The target was a DUF1450 domain-containing protein.

Target sequence: MPKNSHKVKLALKYCGSCNPHVDLTRIARHLTKVAEARGDFQLVPLPEDGIDVVVILCGCPRACGNKAEVRARAGQSLLTAGESVNGRHVPEAHLPSTVEQELIKILDS

Starting nanobody sequence, numbered sequentially along the chain: QVQLQESGGGLVQPGGSLRLSCAASGSIDDIETIGWYRQPPGKQREWVATIFLGGIILYADSVKGRFAISRDNAKNTVYLQMNDLKPEDTAVYYCNAEADDEHSWGQGTQVTVSS

Computed backbone of the complex, before any changes:
Amino acid sequence: MPKNSHKVKLALKYCGSCNPHVDLTRIARHLTKVAEARGDFQLVPLPEDGIDVVVILCGCPRACGNKAEVRARAGQSLLTAGESVNGRHVPEAHLPSTVEQELIKILDS
Amino acid sequence: QVQLQESGGGLVQPGGSLRLSCAASGSIDDIETIGWYRQPPGKQREWVATIFLGGIILYADSVKGRFAISRDNAKNTVYLQMNDLKPEDTAVYYCNAEADDEHSWGQGTQVTVSS
């Protein structure tokens, strides 16, 4: 496969005002490992320009960080809110792998 | 309202080291991320390193292995240890804090790497 010059940029957005029901750090750490293993995307902070995907990490179902201005920073968004990913229930133990799977669908589409 | 003050910049020879400090004050309990950015002469500001609430750390590829970000929660201060400095690291370095979707920036500290 030809290498295009740039990695896909994924921004992480933590939900700052939720009382978390789940451990968001486990999800973020897992995504860091996936990024290192794959090499076709990198995790960046939200102030960065050129963001392709924003992953919104909310520890509770209220999803306070899922704001229009956050979603507007990227072409696509992926929401985890409590025990859900994009509105589907996902047990906490499966959140890291489910977020990875949804992210890979976005990257490979 | 978060206020940030950078310090520790200066003139250094290639291969040298500097440690930058970013002291945060004000409404610091809501800070989600603190990061370092730099603006080289005549170029756009670029991301360097970030530390998230919970301790996740990210680095730009250009500095990975040479720079280390750390936090002292007792002092509300984030550090950027810069080793093996190169002329291309010359820039004004800015600290940024994200709290509640708001971004606060410091005034910057100049780092010049020249022989």
């Amino acid at each position: 496969m030809p290498k295009n010059s740039h990695k896909v940029k994924l921004a992480l957005k933590y939900c700052g005002s939720c009382n978390p029901h789940v451990d968001l750090t486990r999800i973020a750490r897992h995504l860091t490992k996936v990024a290192e293993a794959r090499g076709d995307f990198q995790l960046v902070p939200l102030p960065e320009d050129g963001i392709d995907v924003v992953v919104i990490l909310c520890g509770c179902p209220r999803a306070c960080g899922n704001k229009a201005e956050v979603r507007a920073r990227a072409g696509q968004s992926l929401l985890t809110a409590g025990e859900s990913v994009n509105g589907r229930h996902v047990p906490e133990a499966h959140l890291p792998s489910t977020v990875e799977q949804e992210l890979i669908k976005i990257l490979d589409s | 309202q978060v206020q940030l003050q950078e310090s520790g910049g200066g003139l250094v020879q290639p291969g040298g080291s500097l440690r930058l400090s970013c002291a945060a004050s004000g409404s610091i309990d809501d800070i989600e991320t603190i990061g370092w950015y730099r603006q080289p002469p005549g170029k756009q500001r670029e991301w360097v390193a970030t530390i998230f609430l919970g301790g996740i750390i990210l680095y730009a590829d250009s500095v990975k292995g040479r720079f280390a970000i750390s936090r002292d929660n007792a002092k509300n201060t984030v550090y950027l240890q810069m080793n093996d400095l190169k002329p291309e690291d010359t820039a004004v370095y800015y600290c940024n804090a994200e709290a509640d979707d708001e971004h606060s920036w410091g005034q910057g500290t100049q780092v010049t790497v020249s022989s």

All structures and outcomes were computed, and none was measured by experiment.

## Design 1: E98→D

The binder edit E98→D was predicted to be about equivalent to the starting design and was not kept. The shorter acid in CDR3 preserved the salt bridge with target K13. The backbone of binder G54 also gained a hydrogen bond to target T25, without evident benefit.

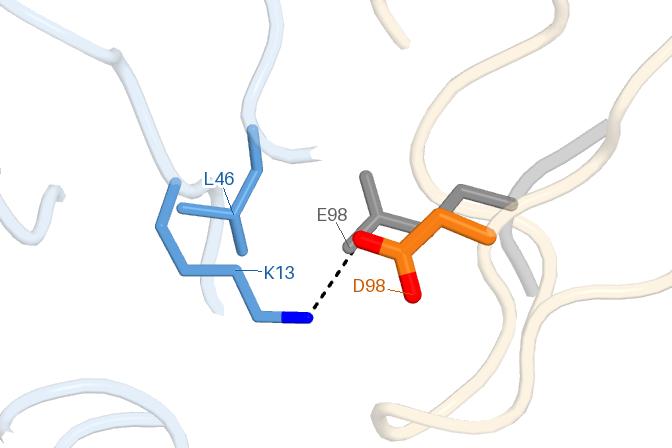
E98→D with target K13 and L46, showing the old side chain in gray, the new one in orange and target residues in blue. In every panel, a dashed line is a polar contact in that particular model; the description keeps to bonds found in a majority of the models.

## Design 2: G54→E and L58→Y

Introducing G54→E and L58→Y lowered predicted binding, so the starting design was retained. In CDR2, G54 had only grazed target T25, while L58 had rested against target L43. The edited binder could not be placed reliably, leaving each edit's role unclear.

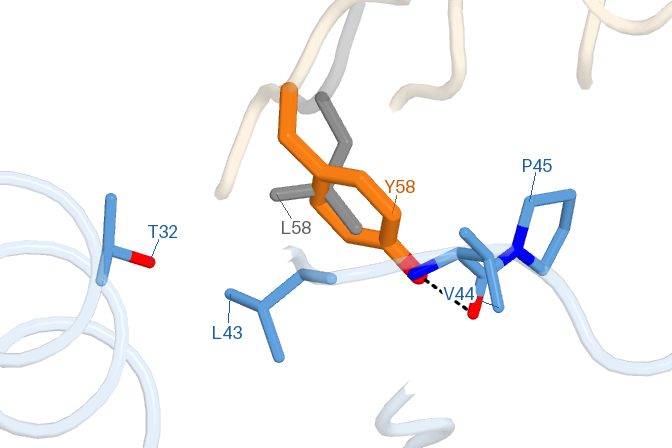
L58→Y with target T32, L43, V44 and P45.

## Design 3: T50→S and D101→Y

For T50→S with D101→Y, binding was expected to fall, and both were dropped. Binder T50 had contacted target P45, and binder D101 had formed salt bridges with target K13 and K67. No dependable complex emerged, but removing a methyl group beside the proline or a charge beside the lysines could have been costly.

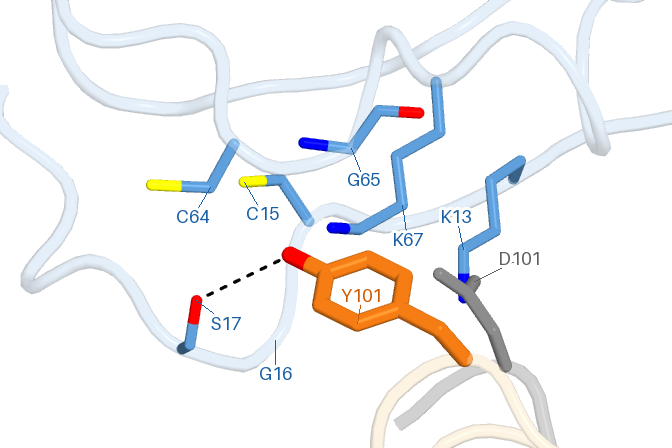
D101→Y with nearby target residues, including K13, G16 and K67.

## Design 4: G54→D

When introduced into this binder, G54→D improved predicted binding and was carried forward. Where glycine had scarcely reached target T25, aspartate lay against target Y14 and T25 and hydrogen-bonded to both. A short hydrogen-bond acceptor appeared well suited to these hydroxyl-bearing residues.

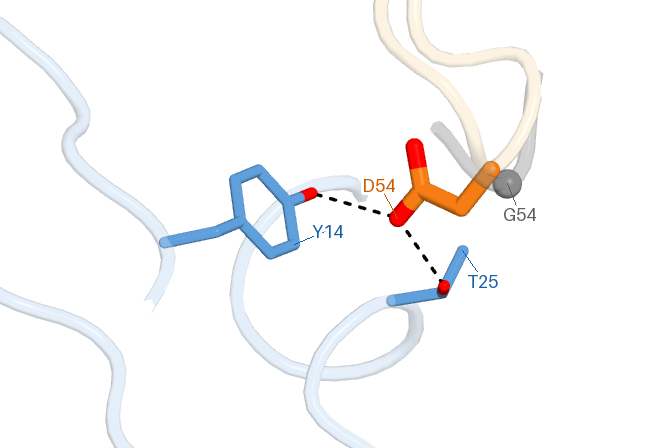
G54→D with target Y14 and T25.

## Design 5: H103→F

H103→F was modelled as roughly equivalent to the best design so far and was not adopted. Histidine in CDR3 had touched target P47, and phenylalanine reached target L46 as well. The wider nonpolar contact with this loop brought no clear gain.

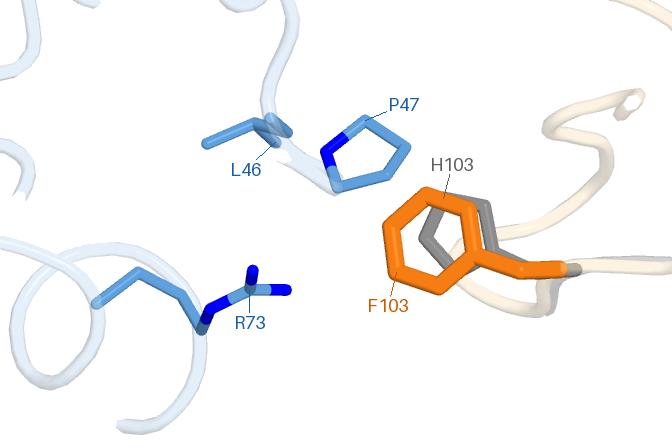
H103→F with target L46, P47 and R73.

## Design 6: F52→W and E98→I

Introducing F52→W and E98→I sharply lowered predicted binding, and neither was kept. Binder F52 had lain against target L12 and Y14, and binder E98 had paired with target K13. The new binding geometry was uncertain; crowding by tryptophan and loss of the salt bridge were both possible causes.

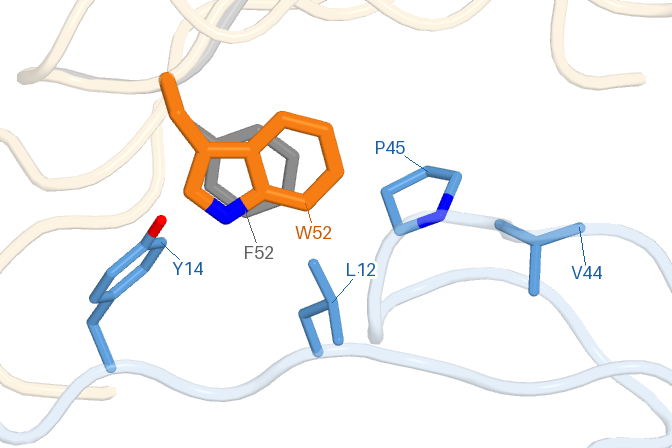
F52→W with target L12, Y14, V44 and P45.

## Design 7: T33→A and L53→F

For T33→A with L53→F, binding was expected to rise, and both joined G54→D. Binder L53 had made no lasting contact, whereas F53 packed against target Y14. Position 33 in CDR1 had no consistent target partner before or after. Contact between the aromatic rings was a plausible explanation, although the edits were not tested separately.

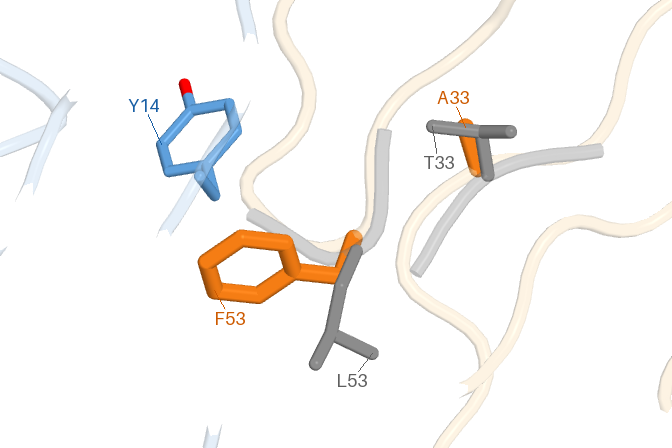
L53→F and T33→A with target Y14.

## Design 8: I56→P

In this binder, I56→P severely impaired predicted binding and was discarded. Isoleucine in CDR2 had covered T25, A28 and R29 on a target helix, and the proline variant found no convincing placement. Proline has less reach and restricts the backbone, so it may have both lost that packing and distorted the loop.

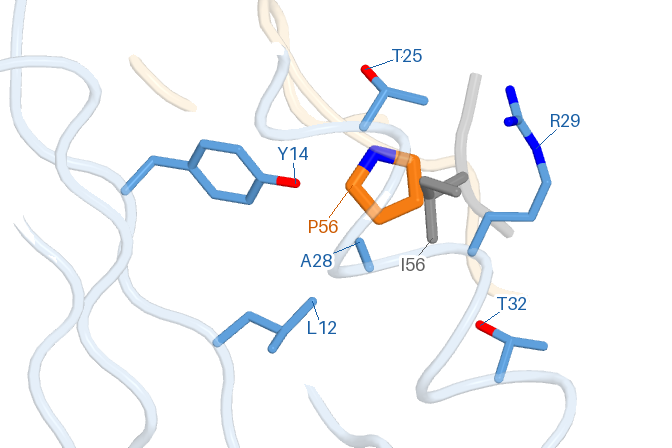
I56→P with nearby target residues, including T25, A28 and R29.

## Design 9: F53→Y

Against the best design so far, F53→Y was predicted to bind about equally, so F53 stayed. Either ring rested on target Y14, suggesting that the added hydroxyl was tolerated but contributed little.

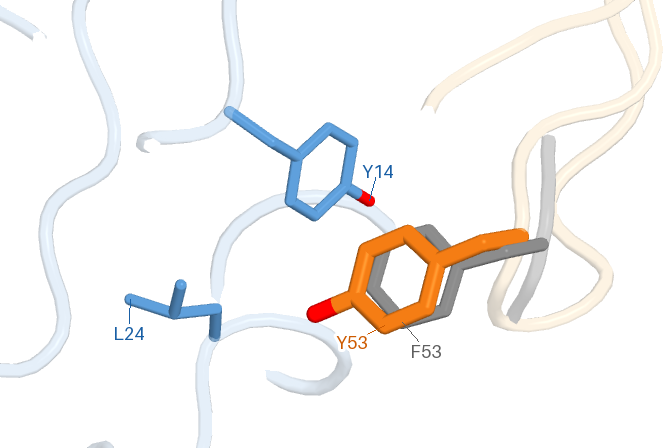
F53→Y with target Y14 and L24.

## Design 10: D54→E

Introducing D54→E lowered computed binding, and aspartate was retained. Glutamate still touched target Y14 but no longer hydrogen-bonded to it, and held target T25 only through a backbone hydrogen bond. Binder F53 lost contact with target Y14, binder I56 with target T25, and binder E98 its salt bridge with target K13, although the backbone of binder D100 gained a hydrogen bond to that lysine. With charge unchanged, the extra methylene probably disturbed the surrounding fit.

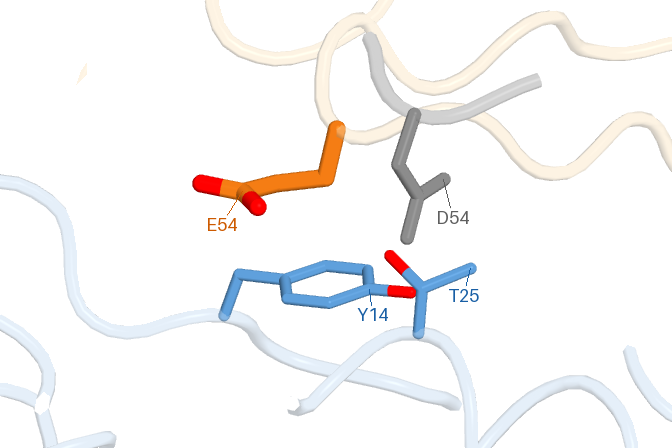
D54→E with target Y14 and T25.

## Design 11: I56→F and Y59→S

For I56→F with Y59→S, binding was expected to fall, and the pair was set aside. F56 kept contact with target A28 and R29 but exchanged target T25 for L12. Binder Y59 had brushed target Q42, while serine had no stable partner. A poorer fit on the helix was possible, but the serine could also have contributed.

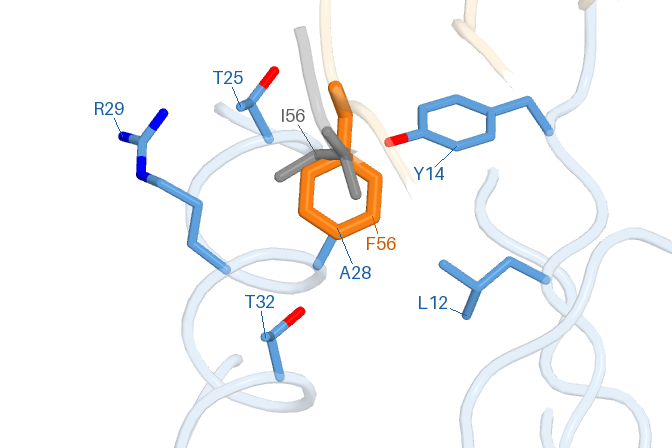
I56→F with nearby target residues, including L12, T25, A28 and R29.

## Design 12: D54→N and E98→R

Introduced together, D54→N and E98→R greatly impaired predicted binding and were rejected. The complex could not be modelled with confidence. Asparagine removed the charge from a hydrogen-bond partner of target Y14 and T25, while arginine reversed the charge facing target K13. Either change could have been responsible.

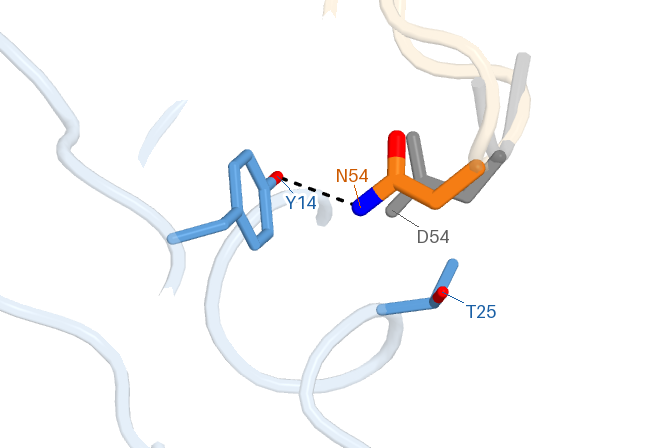
D54→N with target Y14 and T25.

## Design 13: I56→Y and Y59→W

With I56→Y and Y59→W, predicted binding was far weaker than for the best design so far, which stood unchanged. Both edits added bulk, the first against target T25, A28 and R29 and the second near target Q42. Crowding was conceivable, but there was no reliable structure to show it.

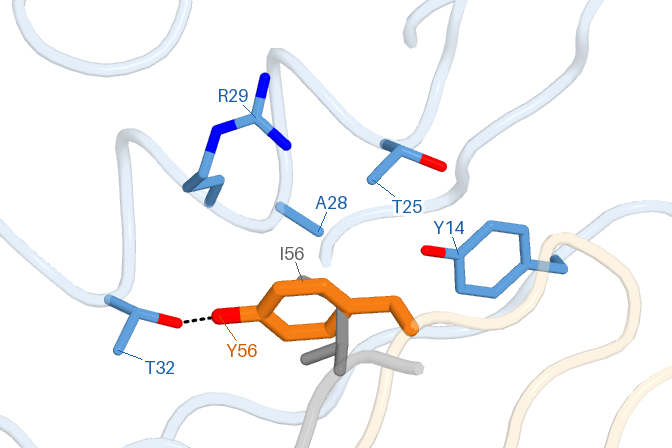
I56→Y with target Y14, T25, A28, R29 and T32.

## Design 14: H103→F

Introducing H103→F, now alongside A33, F53 and D54, raised predicted binding, and the edit was kept. Histidine had contacted only target P47, whereas phenylalanine engaged target L46, P47 and R73. Binder N96 and E98 also settled against target P47, and E98 gave up its salt bridge with target K13.

The same edit had been neutral in design 5, before T33→A and L53→F, when the ring had not engaged target R73. The broader packing may explain the difference, which suggested that an edit's value depended on the rest of the binder.

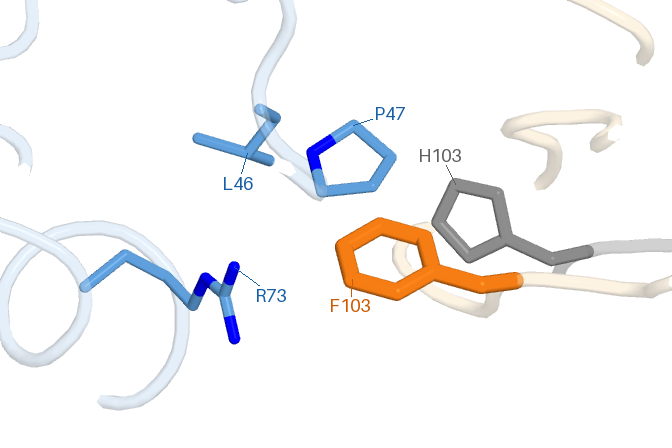
H103→F with target L46, P47 and R73.

## Design 15: F52→Y

For F52→Y, binding was expected to rise, and the edit was carried forward. Phenylalanine had contacted target L12 and Y14, while tyrosine retained only Y14. Binder N96 also lost its packing against target P47, as did binder D101 against target K67. These contacts did not explain the improvement.

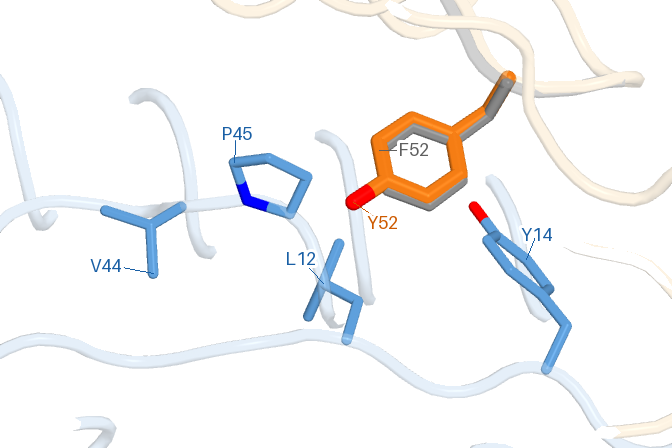
F52→Y with target L12, Y14, V44 and P45.

## Design 16: F53→I and E98→Q

In this binder, F53→I with E98→Q strongly impaired predicted binding, and neither was adopted. I53 lost the contact with target Y14, and Q98 lay against target L46 instead of P47. A new hydrogen bond from the backbone of binder D100 to target K13 did not compensate. Like leucine earlier, isoleucine failed to engage target Y14, consistent with a preference for a ring at position 53, though glutamine's share of the loss was unresolved.

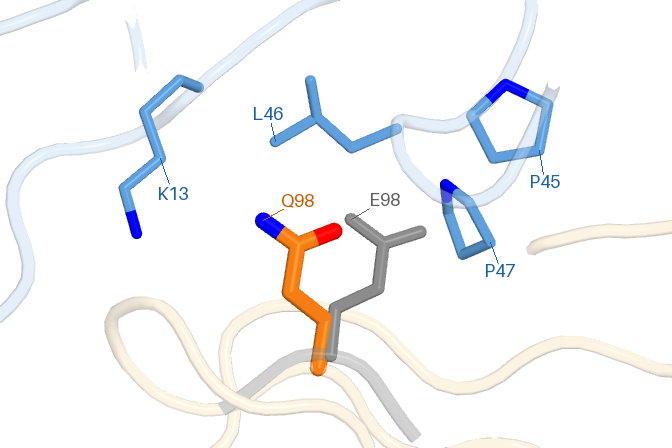
E98→Q with target K13, P45, L46 and P47.

## Design 17: Y52→R

Y52→R was predicted to bind far more weakly than the best design so far, so tyrosine stayed. Arginine traded packing against target Y14 for a hydrogen bond to the backbone of target L12. Binder F53 also lost target Y14, and binder D54 lost its hydrogen bond and packing with target T25. The ring at position 52 therefore appeared to support the neighbouring CDR2 contacts.

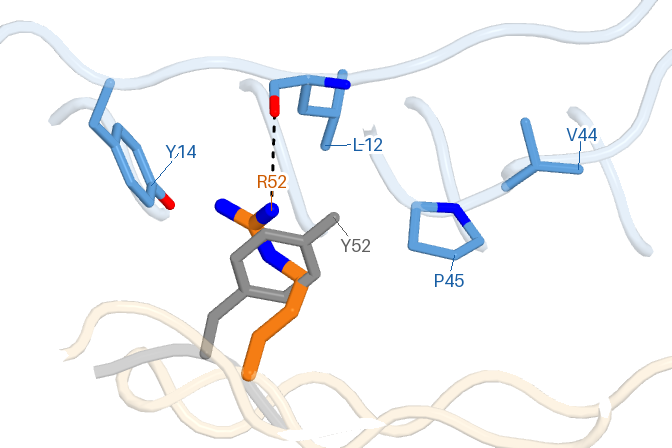
Y52→R with target L12, Y14, V44 and P45.

## Design 18: E98→D

Introducing E98→D into the best design so far lowered predicted binding, and glutamate was retained. E98 had rested against target P47, whereas aspartate only skimmed target L46; binder E32 gained contact with target Y14. In design 1, either acid had formed the salt bridge with target K13. Length probably mattered more once this position served in packing.

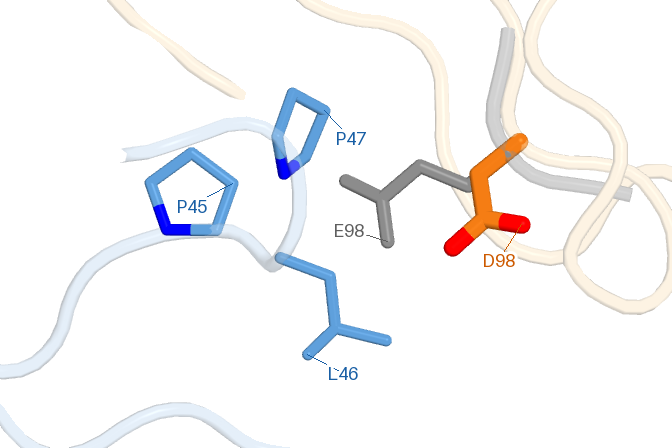
E98→D with target P45, L46 and P47.

## Final design

Design 15 was the best overall, combining T33→A, F52→Y, L53→F, G54→D and H103→F. Its predicted binding was far better than that of the starting design, and its interface was modelled with confidence.

Final sequence: QVQLQESGGGLVQPGGSLRLSCAASGSIDDIEAIGWYRQPPGKQREWVATIYFDGIILYADSVKGRFAISRDNAKNTVYLQMNDLKPEDTAVYYCNAEADDEFSWGQGTQVTVSS

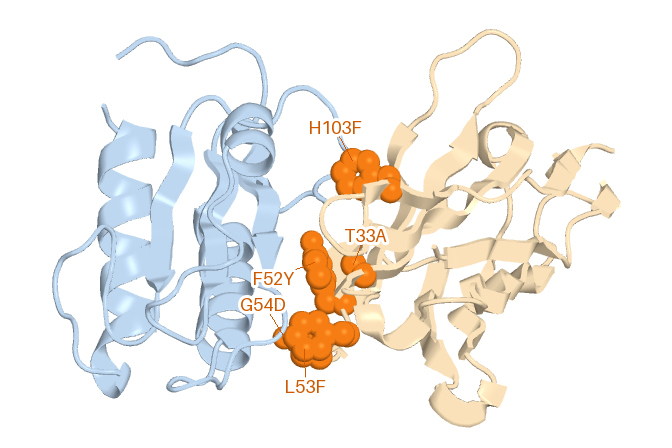
The final complex, with the target in pale blue, the binder in pale orange and side chains differing from the start as orange spheres.

## What the target favored

The predictions favored a CDR2 fitted closely around target Y14 and the nearby helix. In the binder, this meant tyrosine at 52, phenylalanine or tyrosine at 53, a short hydrogen-bonding aspartate at 54, and isoleucine at 56 against target T25, A28 and R29. With that loop's D54 and F53 in place, they favored phenylalanine at 103 against target L46, P47 and R73, and glutamate at 98, long enough to reach target P47.

Binder Y37, W47, T50 and L58 supplied largely nonpolar packing along target L43, V44, P45 and P47. Binder acids met target lysines: E32 with K13, D61 with K7, and D101 with K13 and K67. None of these binder positions was edited alone, so their importance was inferred mainly from contacts.

The predictions disfavored arginine at 52, glutamate at 54, proline at 56 and, in the final binder, aspartate at 98. Tryptophan at 52, isoleucine at 53, aromatics at 56 or 58, and removal of the acids at 54, 98 or 101 also fared poorly, but were tested only in paired edits, making the case against each less certain.